# Antibody Fv mutants against an Azospirillum nucleotidyl transferase domain protein

The target was the polymerase nucleotidyl transferase domain-containing protein from Azospirillum.

Target sequence: MAVVDTRNDEKLQILLDRIVPALEPEAVYLFGSRARGDFDEDSDYDLLVIVPDDAPKERRSAVFAHAAKSGTGIPADIVPCRRSFFEANRNQVGTLSYKATHEGVRVYTI

Starting Fv, with heavy (HC) and light (LC) chains each numbered sequentially: VH: QVQLVQSGAEVKKPGASVKVSCKASGYTFTYDAIHWVRQAPGQGLEWMGYIIMRNGRTKYNEKFKGKATMTSDTSASTAYMELSSLRSDDTAVYYCARGRLYFGLYLDYWGQGTTVTVSS VL: DIVMTQSPSTLSASVGDRVTITCKASQSVYKYLAWYQQKPGKAPKLLISDATTLQSGVPSRFSGSGSGTEFTLTISSLQPDDFATYFCQQNDETPYTFGQGTKLEIK

All structures and binding effects described here were computed predictions, not measurements.

## Mutant 1

HC Gly104→Trp / LC Tyr32→Asp was predicted to impair binding severely and was discarded. LC Tyr32 had packed against target Tyr29 and Arg106 and hydrogen-bonded to the latter's backbone. Losing that ring may have mattered, but the mutant could not be placed reliably.

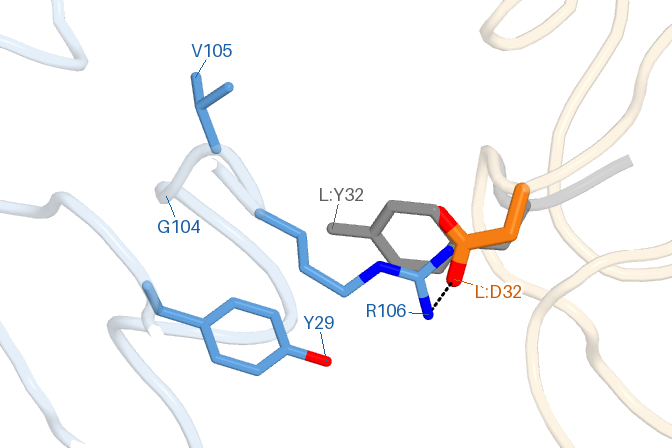
LC Tyr32→Asp near target Tyr29 and Arg106, with the old side chain gray, the new one orange and target residues blue. Each close-up shows one of several predicted models, with close polar atoms joined by dashes; the text counts only contacts that most of the models share.

## Mutant 2

With HC Gly99→Gln / HC Tyr102→Lys / LC Tyr30→Gln, the modelled interface improved, and this became the working design. In CDR-H3, Gln99 reached target Ile110 and hydrogen-bonded to the Thr109 backbone, where glycine had made no stable contact. HC Lys102 traded aromatic packing and a hydrogen bond for a salt bridge to target Asp17, while LC Gln30 kept only target Thr101 among tyrosine's partners. The new contacts apparently outweighed those lost.

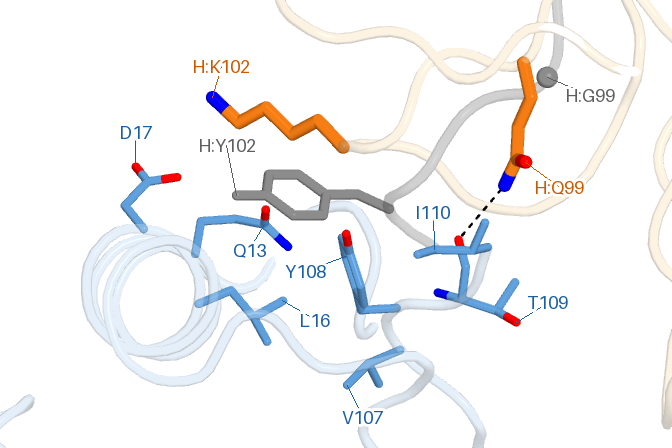
HC Gly99→Gln / HC Tyr102→Lys with target Asp17, Thr109 and Ile110.

## Mutant 3

LC Gln30→Leu / LC Asn91→Asp was predicted to impair binding. LC Leu30 still touched target Thr101, and LC Asp91 turned a hydrogen bond to target Arg106 into a salt bridge. However, LC Glu93 lost its bridge to target Arg90, possibly offsetting that gain.

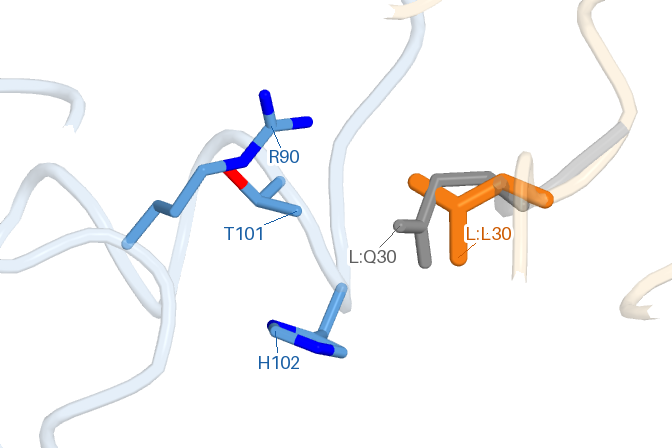
LC Gln30→Leu beside target Arg90, Thr101 and His102.

## Mutant 4

The modelled interface deteriorated with HC Gln99→Trp / LC Asn91→Glu. The tryptophan kept the bond to target Thr109, but position 99, HC Leu105 and LC Tyr96 all stopped packing against target Ile110. LC Glu91 held target Arg106 only through its own backbone, perhaps being too long to pair its charge.

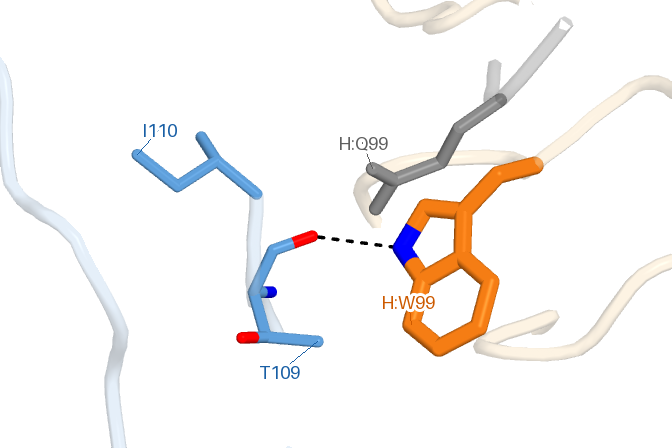
HC Gln99→Trp beside target Thr109 and Ile110.

## Mutant 5

LC Asp50→Glu / LC Glu93→Tyr left predicted binding essentially unchanged and was not kept. The two positions lost their salt bridges to target Arg7 and Arg90, respectively. In possible compensation, tyrosine packed against target Glu87 where like charges had met, and HC Lys59 paired with target Glu26.

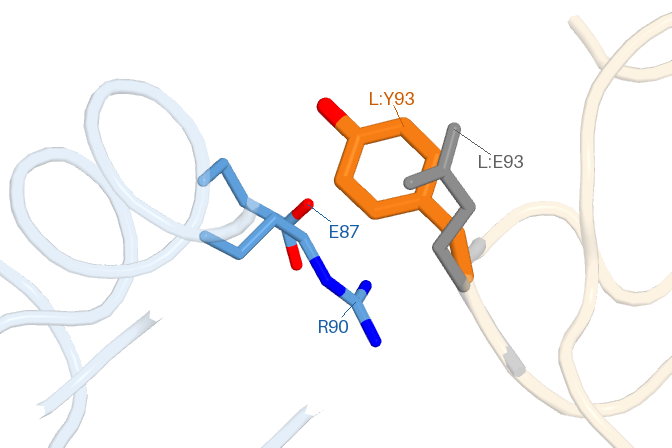
LC Glu93→Tyr near target Glu87 and Arg90.

## Mutant 6

HC Asn55→Ile / LC Asp50→Glu / LC Asp92→Tyr was predicted to impair binding greatly, and no dependable complex emerged. The aspartates had paired with target Arg7 and Arg90, whereas HC Asn55 had only grazed target Glu24. Since mutant 5 tolerated LC Glu50, losing LC Asp92 was a plausible cause.

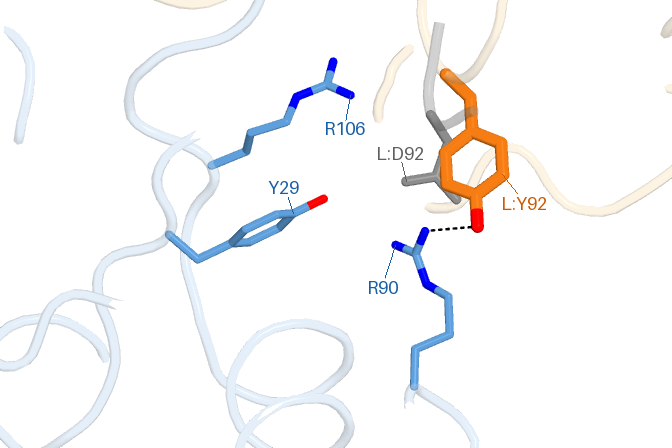
LC Asp92→Tyr with target Tyr29, Arg90 and Arg106.

## Mutant 7

LC Ser49→Thr / LC Asn91→Asp was predicted to improve binding and became the working design. Framework residue LC Thr49 hydrogen-bonded to target Arg7, which serine had hardly reached, and Asp91 in CDR-L3 complemented the positive charge of target Arg106. That salt bridge had also formed in mutant 3, so the accompanying mutation seemed to matter.

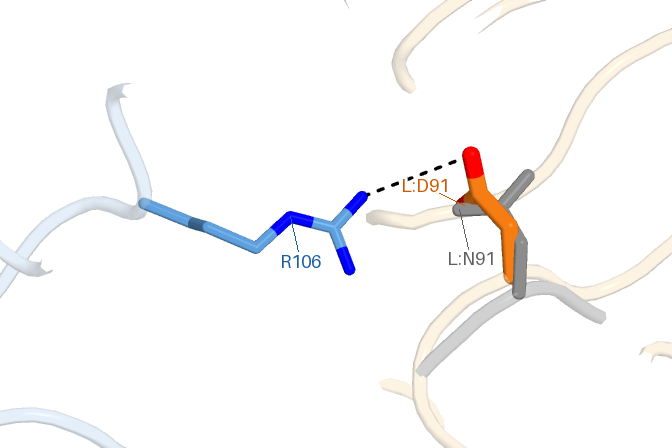
LC Asn91→Asp beside target Arg106.

## Mutant 8

After HC Arg100→Asn / HC Gly104→Arg, the modelled interface improved, and both mutations joined the working design. HC Arg104 hydrogen-bonded to target Gln13 and lay against Leu16 and Tyr108, its long chain and polar tip reaching a surface that glycine could not. HC position 100 made no lasting contact before or after, though an indirect contribution remained possible.

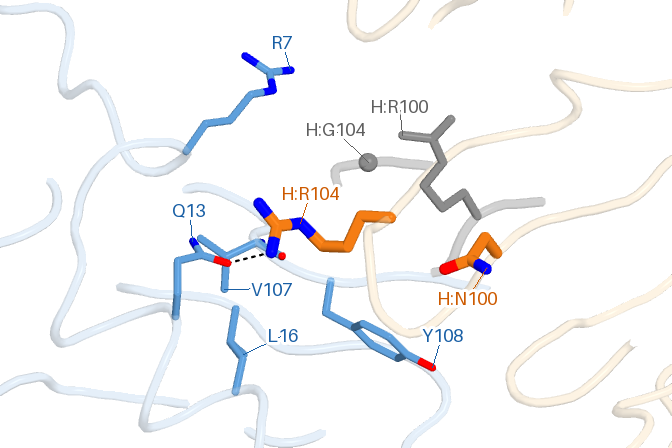
HC Arg100→Asn / HC Gly104→Arg with target Gln13, Leu16 and Tyr108.

## Mutant 9

HC Ala33→Leu / HC Ile52→Val / LC Tyr32→Asp made the modelled interface deteriorate sharply. The Fv docked differently, with the two HC positions leaving target Ile110 for Arg18 and Asp17. LC Asp32 lost tyrosine's hold on target Arg106, suggesting that opposite charge was no substitute for the ring.

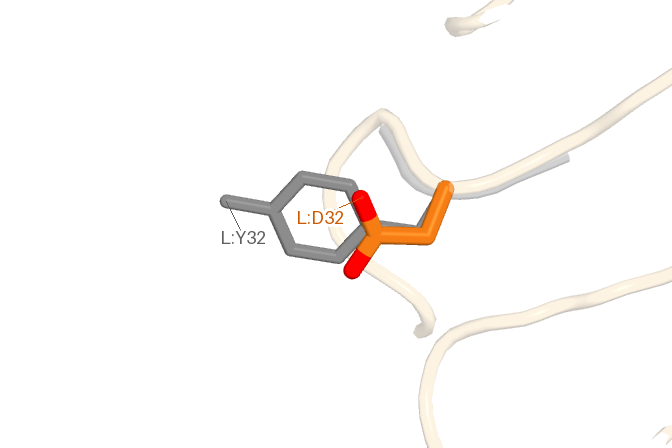
LC Tyr32→Asp, with the old binder superimposed on the new pose.

## Mutant 10

HC Arg57→Glu / LC Thr53→Ser / LC Asp91→Ala was predicted to impair binding severely, leaving the Fv's position uncertain. The original residues had engaged target Asp54, Arg7 and Arg106, respectively. Two salt bridges were no longer possible, and HC Glu57 may have repelled target Asp54.

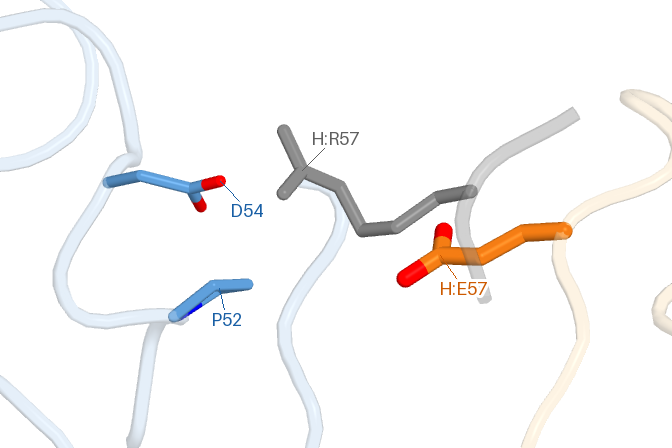
HC Arg57→Glu near target Pro52 and Asp54.

## Mutant 11

With HC Asn55→Ser / HC Gln99→Glu / HC Leu101→Ile, the modelled interface deteriorated. HC Ser55 lost the hydrogen bond to target Glu24, HC Glu99 lost that to target Thr109, and HC Ile101 slipped off target Ile110. Even similar side chains apparently missed the required geometry.

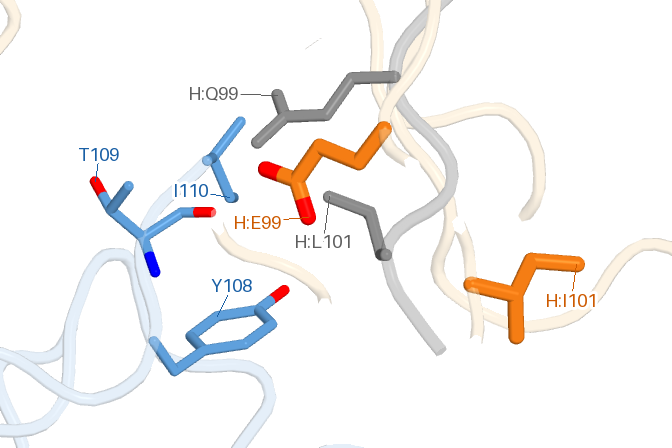
HC Gln99→Glu / HC Leu101→Ile along target Tyr108, Thr109 and Ile110.

## Mutant 12

HC Leu101→Ser / LC Tyr32→Trp / LC Asp92→Glu was predicted to impair binding greatly. Serine touched target Tyr108 instead of Ile110, and tryptophan lay against target Val105 and Arg106 without tyrosine's hydrogen bond. LC Glu92 kept the bridge to target Arg90, but LC Glu93 lost its own. These shifts only partly explained so large a drop.

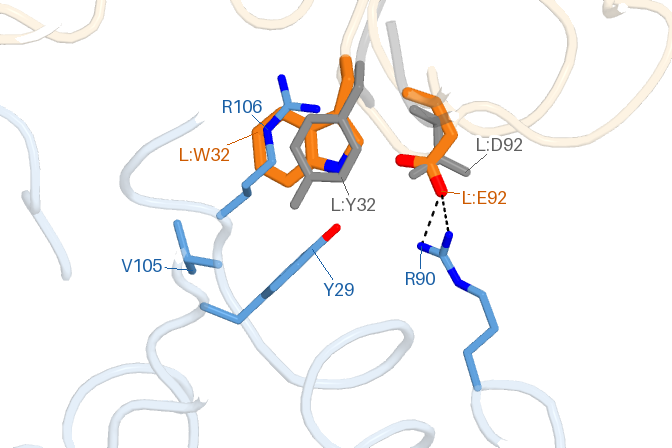
LC Tyr32→Trp / LC Asp92→Glu with target Arg90, Val105 and Arg106.

## Mutant 13

Following HC Leu101→Phe / LC Asp92→Asn, the modelled interface deteriorated steeply. The bulkier phenylalanine lost target Ile110. Neutral LC Asn92 only hydrogen-bonded to target Arg90, and LC Glu93's bridge also disappeared, probably leaving that charge poorly compensated.

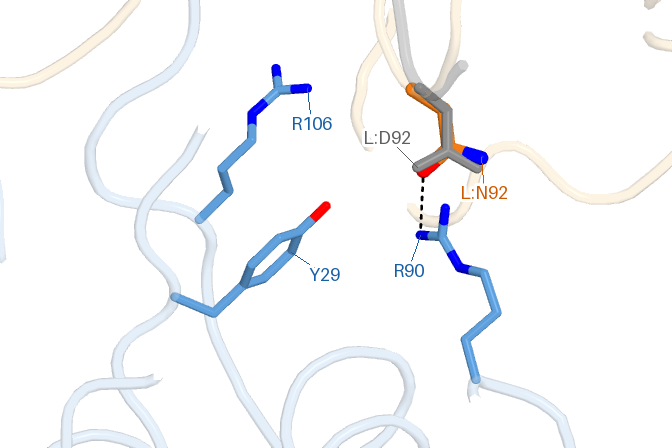
LC Asp92→Asn near target Tyr29, Arg90 and Arg106.

## Mutant 14

HC Asn55→Tyr / HC Arg104→Met / LC Asp50→Thr was predicted to impair binding severely. Tyrosine merely packed against target Glu24, and methionine left target Gln13, Leu16 and Tyr108 for Arg7. Threonine gave up aspartate's salt bridges to target Arg7 and Arg106. Losing polar bonds at all three sites likely added up.

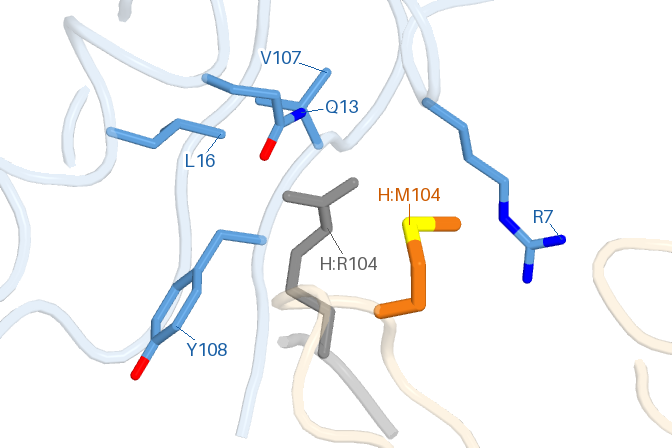
HC Arg104→Met with target Arg7, Gln13, Leu16 and Tyr108.

## Mutant 15

HC Tyr50→Arg / HC Arg104→Tyr caused the modelled interface to deteriorate. HC Arg50 still touched target Ile110, though its charge may have suited that hydrophobic side chain poorly. HC Tyr104 retained target Tyr108 but not Gln13 or Leu16, and HC Lys59 lost its bridge to target Glu26.

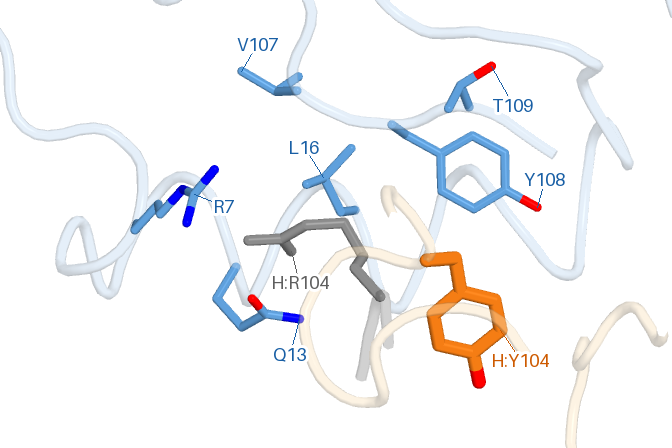
HC Arg104→Tyr near target Gln13, Leu16 and Tyr108.

## Mutant 16

HC Arg57→Trp / HC Leu101→Glu was predicted to impair binding. Tryptophan preserved packing against target Pro52 but could not form arginine's salt bridge to Asp54. Glutamate lost leucine's contact with target Ile110, plausibly because it was too polar.

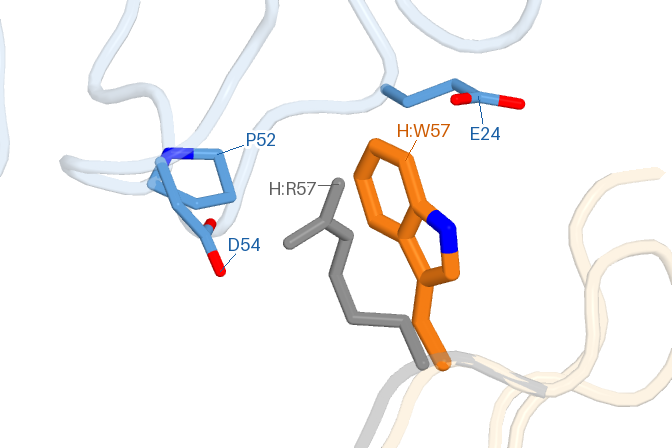
HC Arg57→Trp with target Glu24, Pro52 and Asp54.

## Final design

Mutant 8 was the best overall, with predicted binding much improved over the start. It carried HC Gly99→Gln / HC Arg100→Asn / HC Tyr102→Lys / HC Gly104→Arg / LC Tyr30→Gln / LC Ser49→Thr / LC Asn91→Asp.

Final sequence: VH: QVQLVQSGAEVKKPGASVKVSCKASGYTFTYDAIHWVRQAPGQGLEWMGYIIMRNGRTKYNEKFKGKATMTSDTSASTAYMELSSLRSDDTAVYYCARQNLKFRLYLDYWGQGTTVTVSS VL: DIVMTQSPSTLSASVGDRVTITCKASQSVQKYLAWYQQKPGKAPKLLITDATTLQSGVPSRFSGSGSGTEFTLTISSLQPDDFATYFCQQDDETPYTFGQGTKLEIK

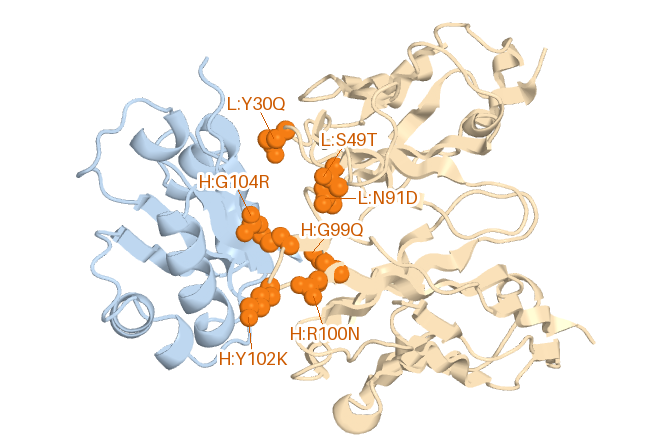
The final complex, with the target pale blue, the binder pale orange and mutated side chains as orange spheres.

## What the predictions favored

Mutations always came in groups, so preferences at single positions were inferred. On the light chain, the predictions favored acids facing the target's arginines: LC Asp50 at Arg7 and Arg106, LC Asp91 at Arg106, and LC Asp92 at Arg90. LC Tyr32 added both a ring and a hydrogen bond at target Arg106, whereas LC Glu93 appeared replaceable.

Around target Ile110, they favored hydrophobic packing from HC Tyr50, HC Ile52, HC Leu101 and LC Tyr96. Long hydrogen-bonding side chains suited CDR-H3, with HC Gln99 reaching the target's Thr109 backbone and HC Arg104 reaching target Gln13. In CDR-H2, basic Arg54, Arg57 and Lys59 matched target Glu24, Asp54 and Glu26, respectively.

The changes to avoid were neutralizing the LC aspartates and replacing LC Tyr32, HC Arg57, HC Gln99, HC Leu101 or HC Arg104. Every mutant that did so was predicted to impair binding, even when the substitute was chemically similar.